Side-chain substitutions in a nanobody against a flavobacterial YHS domain protein

The starting design is a 126-residue nanobody (VHH) that sets all three of its CDR loops against a loop-rich surface of a YHS domain-containing protein from Flavobacteriia. All structures and binding outcomes here are computed predictions, not assay measurements.

Target sequence: MRKFIIIILAFVSFGINAQQTDYNLKKGYAAEGYDVTEYFNNKAVEGHKDFTHAYDGVKFKFANQANLDKFKANPTQFLPQYGGYCAYAVADKGKKVGVDPETFEIRDGKLYLFYNSWGNNTLENWTEEGPEKLKAQADAAWAKVQYEKS

Starting design: QVQLQESGGGLVQAGGSLRLSCAASGGSFIINAMAWFRQAPGKAREFAAGIEFYFGITDYEDSVKGRFTISRDNAKNTMYLQMNSLKPEDTAVYYCAAVTGSNSGDPGSESYYDYWGKGTQVTVSS

Predicted complex (target, then binder):
């Protein structure tokens, strides 16, 4: 019996299976169906159903063909941090919370999305409490939950 | 798909109380908010009360403030509406609504919510 337990533990430790980052999906699309490339032009723009692309099993929408092509050329440049969950909620409590796709920040070439509803704008909390400190907290918290499906 | 099931409606005399429940099931998505809308005979469906799940923020239509209390039970994915000091004007079909993820719209608007229950009748007699 102990030999079988050891074999099982060794097999369990072989966990090299590819893991997929969890994304905040609305109707099957990341970033609430907004065009992730347009955020880097400081605009929040809804994607269009005619311009879609799946990357790593996650669907994205784009406002036009040019933006879709731009994404396909370098997808990792445009991905929202923390799967497109609220960066403040991840930093604060390690929680996966939905976002307002109109409430965002580009910081150090990366896209951050925020909850902003019911009179509560968490981008303001992020800014007031210190974005670099909270980014470090969010990065650490995200490492623990990034592969868990919500 | 999130499915919503209302319960607790019925007939009550003016001044009485009822407690509505809405149970959410079936989805792998995180519910961000839930609300009660009501539709009186011959009228449009309107927001009555809502609760946001992460921060615990509540909101009420003015005519129900102080009489209605919205709450939730995270363990059961269930929202409640305690309705006290009921008036004949509260007679309506009460609908549970839910949203997964944030919308950029007004939480008092029907378009904010993605999922709807079938409704439960509340009748307040004079």
């Amino acid at each position: 019996m102990r030999k079988f337990i050891i074999i099982i533990l060794a097999f369990v430790s072989f966990g090299i299976n590819a893991q997929q980052t969890d994304y905040n999906l609305k109707k099957g699309y990341a970033a609430e169906g907004y065009d992730v490339t347009e955020y880097f032009n400081n605009k929040a723009v809804e994607g269009h159903k005619d311009f879609t692309h799946a990357y790593d099993g996650v669907k994205f929408k784009f406002a036009n063909q040019a933006n879709l092509d731009k994404f396909k050329a370098n997808p990792t440049q445009f991905l929202p941090q923390y799967g497109g969950y609220c960066a403040y909620a991840v930093a604060d409590k390690g929680k996966k919370v939905g976002v307002d796709p109109e409430t965002f920040e580009i910081r150090d070439g990366k896209l951050y999305l925020f909850y902003n509803s019911w009179g509560n704008n968490t981008l303001e909390n992020w800014t007031e409490e210190g974005p670099e400190k909270l980014k470090a907290q969010a990065d650490a918290a995200w490492a623990k939950v990034q592969y868990e499906k919500s | 798909q999130v499915q919503l099931q209302e319960s607790g409606g019925g007939l009550v005399q003016a001044g009485g109380s009822l407690r509505l429940s809405c149970a959410a099931s079936g989805g792998s998505f995180i519910i961000n908010a839930m609300a009660w809308f009501r539709q009186a005979p011959g009228k449009a469906r309107e927001f009555a009360a809502g609760i946001e799940f992460y921060f615990g923020i509540t909101d009420y239509e003015d005519s129900v403030k102080g009489r209605f209390t919205i709450s939730r039970d995270n363990a059961k994915n269930t929202m409640y509406l305690q309705m006290n000091s009921l008036k004949p004007e509260d007679t309506a079909v009460y609908y549970c609504a839910a949203v997964t993820g944030s919308n950029s719209g007004d939480p008092g608007s029907e378009s904010y919510y993605d999922y709807w229950g079938k409704g439960t009748q509340v009748t307040v007699s004079s």

Numbering is sequential along each chain and follows no antibody scheme. The binder's Ala33, Glu52, Ile57, Asp59, Pro107 and Tyr112 surround target Trp118, while its Glu52 and Phe55 meet target Tyr115. Elsewhere, CDR1 reaches the target's C-terminal Ser150, and CDR3 touches target Lys26 and Val99. Each candidate makes one substitution in the template, the best design so far, and is compared with it.

Y54F removes the hydroxyl from a CDR2 tyrosine that rests against target Ala89, Lys95 and Val97. In silico, it should leave affinity about the same, and the template is kept. The phenylalanine still meets target Ala89 and Val97 and trades Lys95 for Lys93, suggesting that the ring suffices for this patch.

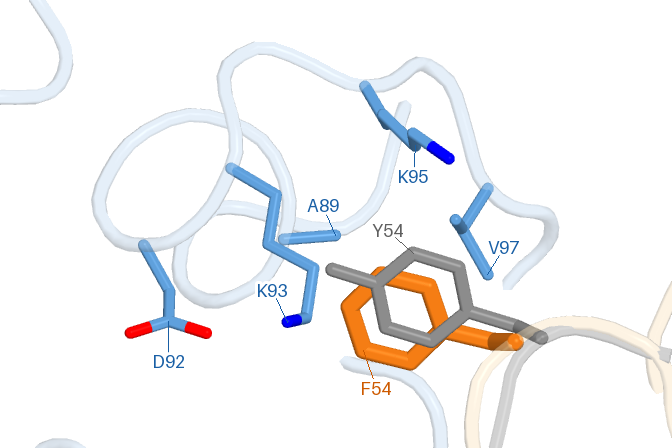
Y54F near target Ala89, Asp92, Lys93, Lys95 and Val97, with the old side chain gray, the new one orange and target residues blue. Only one of the repeated predictions is pictured each time, with dashes for its possible hydrogen bonds; the discussion ignores those that don't recur across predictions.

S104K replaces a CDR3 serine that only grazes target Asp100 and Glu102. The variant is predicted to gain affinity and becomes the template. The lysine forms a salt bridge with target Glu102 and a hydrogen bond to target Tyr34. Its length and positive charge probably let it engage an acidic patch that serine hardly reaches.

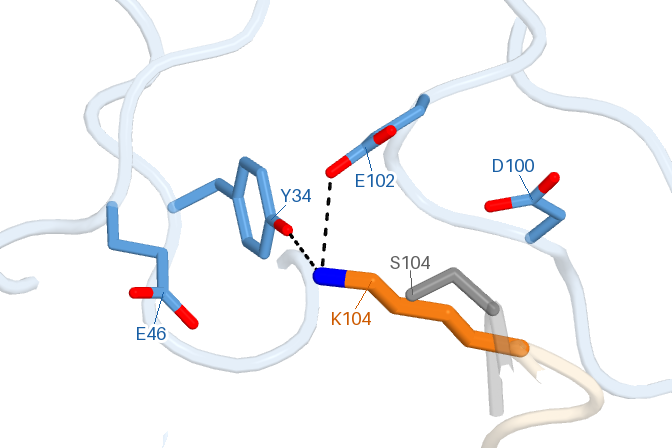
S104K with target Tyr34, Glu46, Asp100 and Glu102.

Y112W changes a CDR3 tyrosine that hydrogen-bonds to target Ser117 and Trp118. In predicted binding, this candidate is far inferior to the template and is set aside. It cannot be placed reliably on the target, so its contacts are unknown. The bulkier indole may be unable to reproduce the tyrosine's fit and bonding geometry.

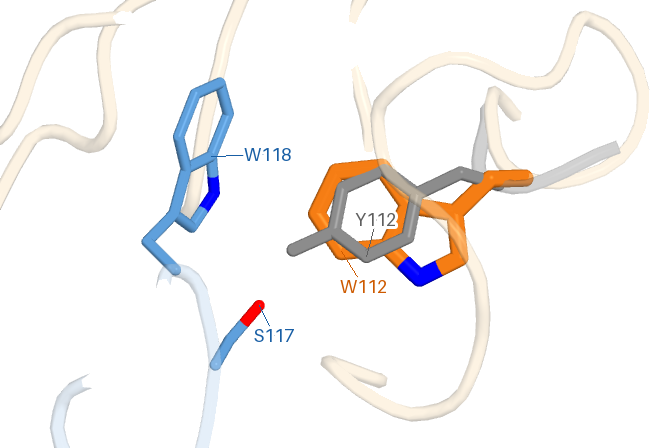
Y112W with target Ser117 and Trp118.

I51V shortens a CDR2 isoleucine in marginal contact with target Trp118. The computed interface is about as good as that of the template, which stays. Valine's contact is equally faint, so the missing methyl group apparently contributes little.

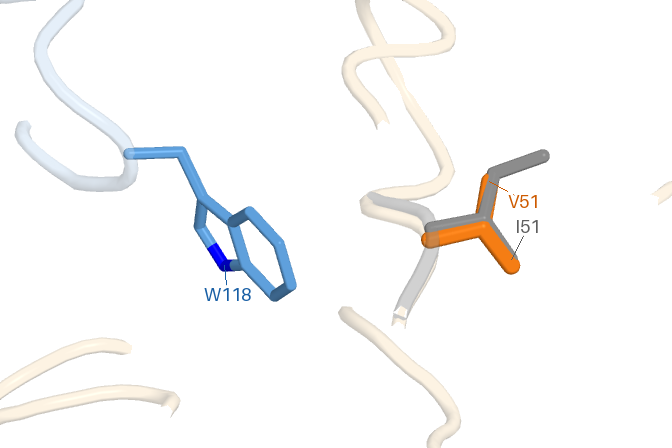
I51V beside target Trp118.

I30P puts proline in CDR1, where isoleucine lies against target Tyr85, Lys96 and Ser150 in the current template. Predicted binding stays roughly level, and the substitution is not adopted. Proline retains only target Ser150. Either the other contacts matter little or a stiffer loop offsets their loss.

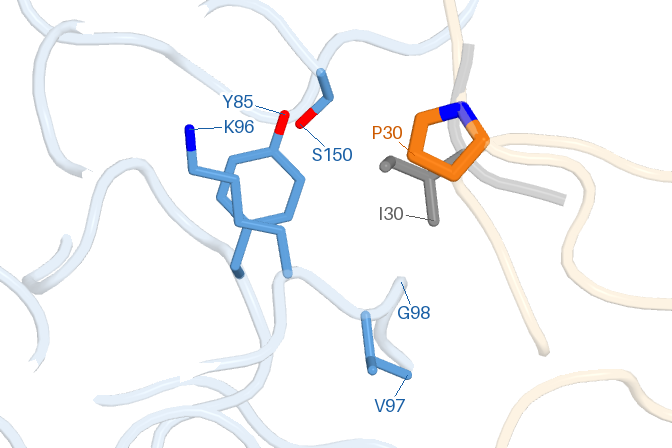
I30P with target Tyr85, Lys96 and Ser150.

G101Y adds a large ring at a CDR3 glycine whose backbone hydrogen-bonds to target Asn24. Applied to the template, it is predicted to disfavor binding and is dropped. The tyrosine finds no consistent partner. Binder Ile30 also loses target Lys96, binder Asp114 loses its salt bridge to target Lys26, and binder Glu52 touches target Tyr115 without its former hydrogen bond. Such scattered losses suggest that bulk here disturbs the seating of all three loops.

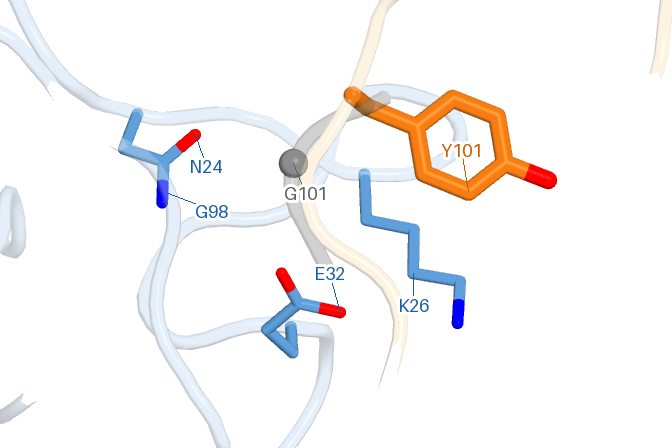
G101Y with target Asn24, Lys26, Glu32 and Gly98.

E52F replaces the CDR2 glutamate that hydrogen-bonds to target Tyr115 and leans on target Trp118. In silico, this should lower affinity, so glutamate stays. Phenylalanine contacts both target rings, and binder Ser102 gains contact with target Asp100. Nonpolar packing seems a poor exchange for the charged carboxylate, even between aromatic neighbors.

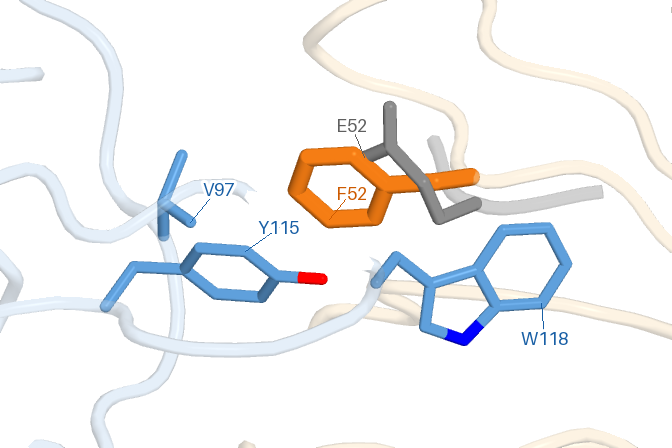
E52F with target Val97, Tyr115 and Trp118.

S28E alters a CDR1 serine that hydrogen-bonds to the backbone of target Ser150. The variant is expected to keep roughly the template's affinity and is not carried forward. Glutamate loses the bond and merely brushes that residue. A bond to a possibly mobile chain end may be worth little.

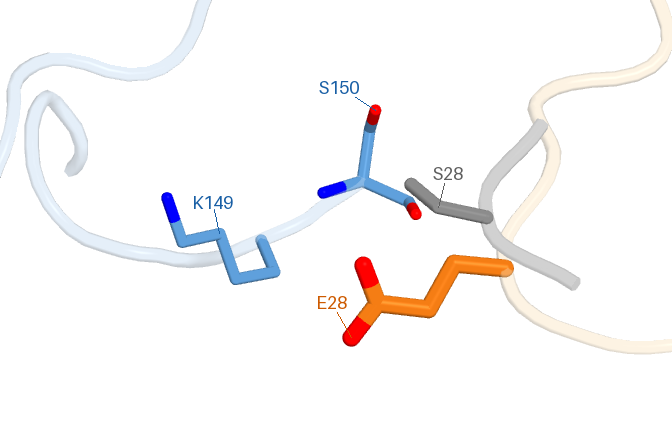
S28E beside target Lys149 and Ser150.

Y54I returns to binder Tyr54, which in this template contacts target Ala89 and Val97 and hydrogen-bonds to target Asp92. Modelled binding is inferior to that of the template, which is retained. Isoleucine meets target Val97 and Tyr115 but leaves Ala89 and Asp92, while binder Phe55 and Ile57 pick up target Lys93 and Asn120, respectively. Since Y54F is neutral in the starting design, the lost ring is a likelier cause than the lost hydroxyl.

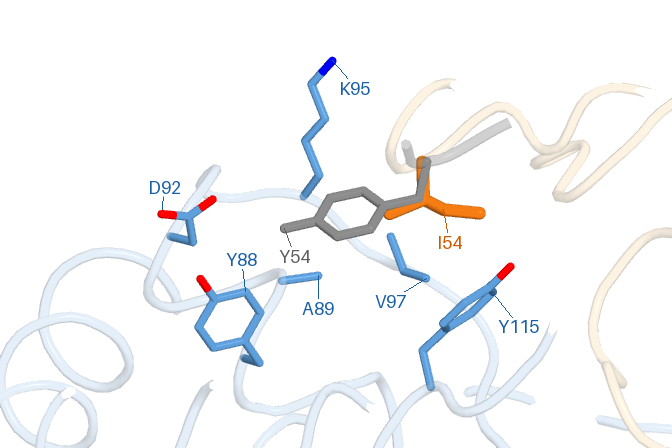
Y54I with target Ala89, Asp92, Val97 and Tyr115.

Y54H gives the same position, facing target Ala89, Asp92 and Val97, a smaller and more polar ring. The computed interface is worse than the template's, and tyrosine remains. Histidine keeps only target Val97, binder Ile57 takes over from Phe55 against target Asn120, and binder Glu52 adds packing with target Tyr115. The substitutions here together suggest a need for a six-membered aromatic ring spanning target Ala89 and Val97.

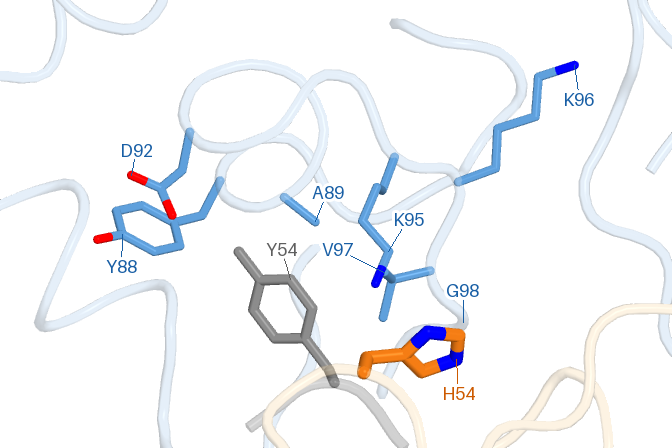
Y54H with target Tyr88, Ala89, Asp92 and Val97.

S102R places a long cationic side chain in CDR3, where serine sits against target Lys26. Predicted binding goes down, and the candidate is discarded. Arginine forms a salt bridge with target Asp100, but the binder shifts. Its Tyr54 leaves target Ala89 and Asp92 for Gly98 and Tyr115, its Ile30 loses target Lys96, and its Ile57 gains target Asn120. The new ion pair apparently does not repay the displacement.

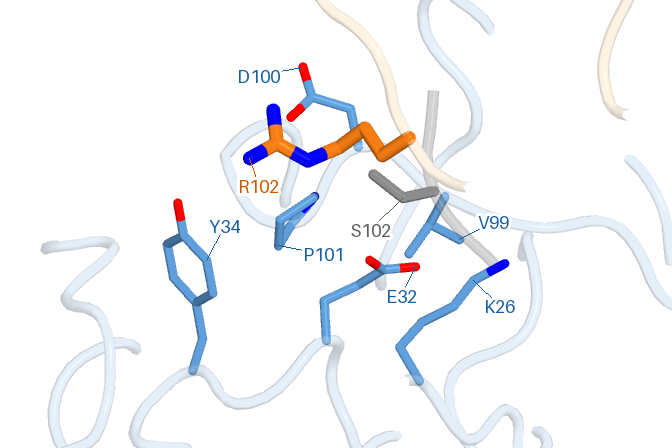
S102R with target Lys26, Glu32, Val99 and Asp100.

D114Q neutralizes the CDR3 aspartate that forms a salt bridge with target Lys26. In the model it disfavors binding, so the template stands. Glutamine scarcely reaches the lysine, making the lost charge pairing the probable cause.

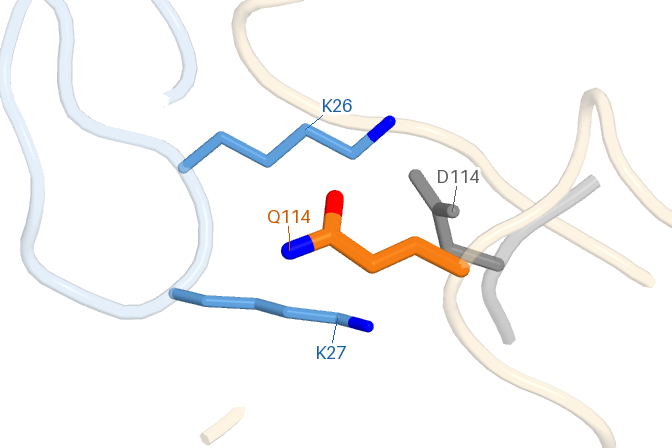
D114Q beside target Lys26 and Lys27.

N103F replaces a CDR3 asparagine that lies against target Val99, Tyr115 and Ser117. Its side chain hydrogen-bonds to the backbone of target Asp100, and its own backbone bonds to target Val99 and Ser117. In silico, the substitution should raise affinity, and it joins S104K in the template. Phenylalanine gives up the bonds to target Asp100 and Ser117 but keeps the backbone pairing with Val99 and extends the packing to Gly98. Binder Ser102 gains a backbone hydrogen bond to target Lys26 and contact with target Glu32, and binder Tyr54 reaches target Tyr115. Fuller coverage of this partly nonpolar surface probably outweighs the lost bonds.

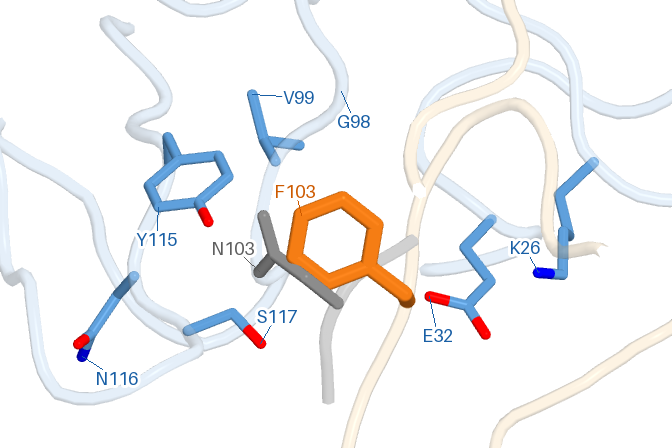
N103F with target Gly98, Val99, Tyr115 and Ser117.

N32D puts a negative charge on a CDR1 residue that hydrogen-bonds to the backbone of target Gly98. The variant is predicted to gain affinity by a large margin and becomes the template. Aspartate keeps that bond, while the backbone of binder Gly101 gains hydrogen bonds to target Asn24 and the backbone of target Val99. Better seating of CDR3 or a stronger, charged hydrogen bond may contribute, but the residue's own contacts do not explain so large an effect.

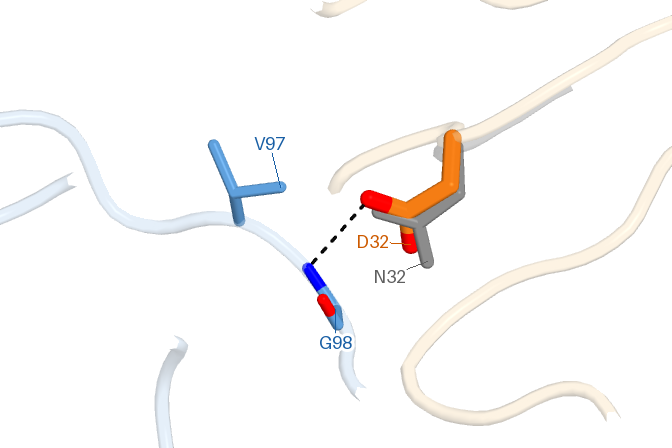
N32D beside target Val97 and Gly98.

E52N substitutes a shorter, neutral amide for the glutamate that bonds to target Tyr115 and rests on target Trp118. In predicted binding, the candidate is far inferior to the template and is not kept. Asparagine preserves both contacts, and only the packing of binder Tyr54 against target Tyr115 disappears, which hardly accounts for the drop. Taken with E52F, this suggests that glutamate's charge or reach matters beyond the hydrogen bond itself.

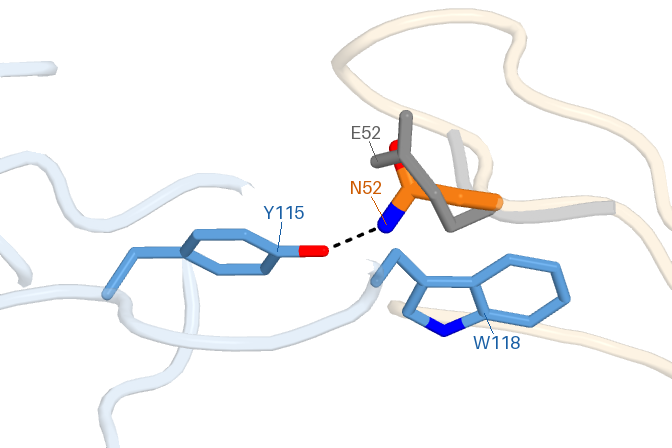
E52N with target Tyr115 and Trp118.

P107F exchanges a CDR3 proline lying against target Trp118 for an aromatic residue. The computed interface is far worse than the template's, so proline stays. Phenylalanine still touches the tryptophan, but binder Gly101 loses its bonds to target Asn24 and Val99, and binder Ser102 leaves target Glu32. New contacts, including a bond from binder Ser102 to the backbone of target Val99, do not appear to compensate. Proline probably holds CDR3 in a shape that fits the target.

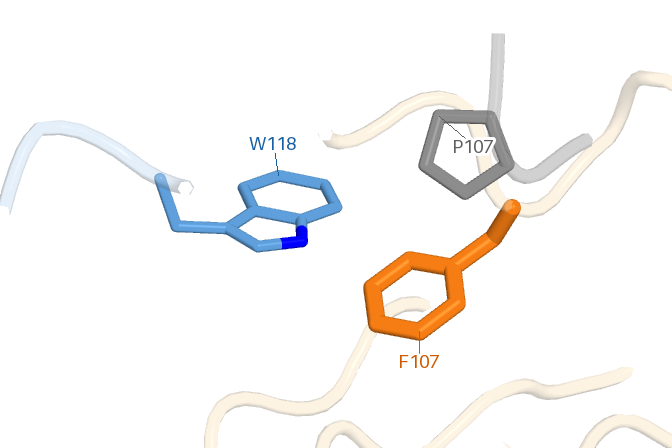
P107F beside target Trp118, with the old binder laid onto the new pose.

The best design overall carries N32D, N103F and S104K. It is predicted to bind far better than the starting design, with a confidently modelled interface in which binder Lys104 pairs with both Glu46 and Glu102 of the target.

Final design: QVQLQESGGGLVQAGGSLRLSCAASGGSFIIDAMAWFRQAPGKAREFAAGIEFYFGITDYEDSVKGRFTISRDNAKNTMYLQMNSLKPEDTAVYYCAAVTGSFKGDPGSESYYDYWGKGTQVTVSS

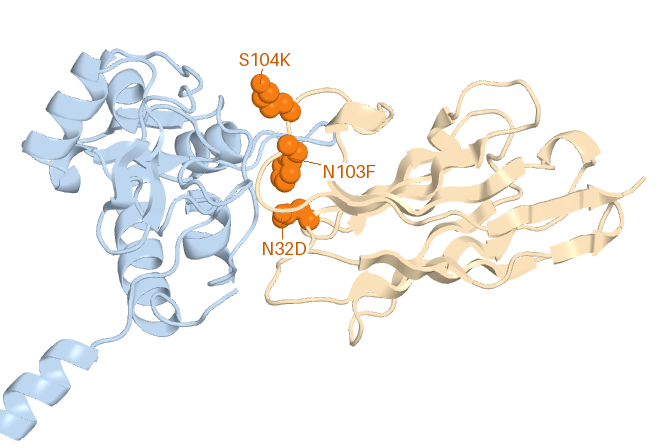
The whole final complex, with the target pale blue, the binder pale orange and the side chains changed by N32D, N103F and S104K as orange spheres.

The predictions favor a binder whose CDR3 runs closely along target Val99 and matches the charges on either side. That means a lysine at binder position 104 for the target's acidic patch, an aspartate at 114 for target Lys26, and a hydrophobic ring at 103 over target Val99 and Tyr115. In CDR1 they strongly prefer aspartate to asparagine at 32, facing the backbone of target Gly98. Around target Trp118 they favor keeping binder Glu52, Pro107 and Tyr112, and against target Ala89 and Val97 they favor tyrosine or phenylalanine at 54.

Binder positions 28, 30 and 51 each tolerate the one substitution tried, without predicted benefit. The predictions argue against bulky side chains at binder positions 101, 102 and 107, tryptophan at 112, a smaller side chain at 54, and removal of the negative charge at 52 or 114.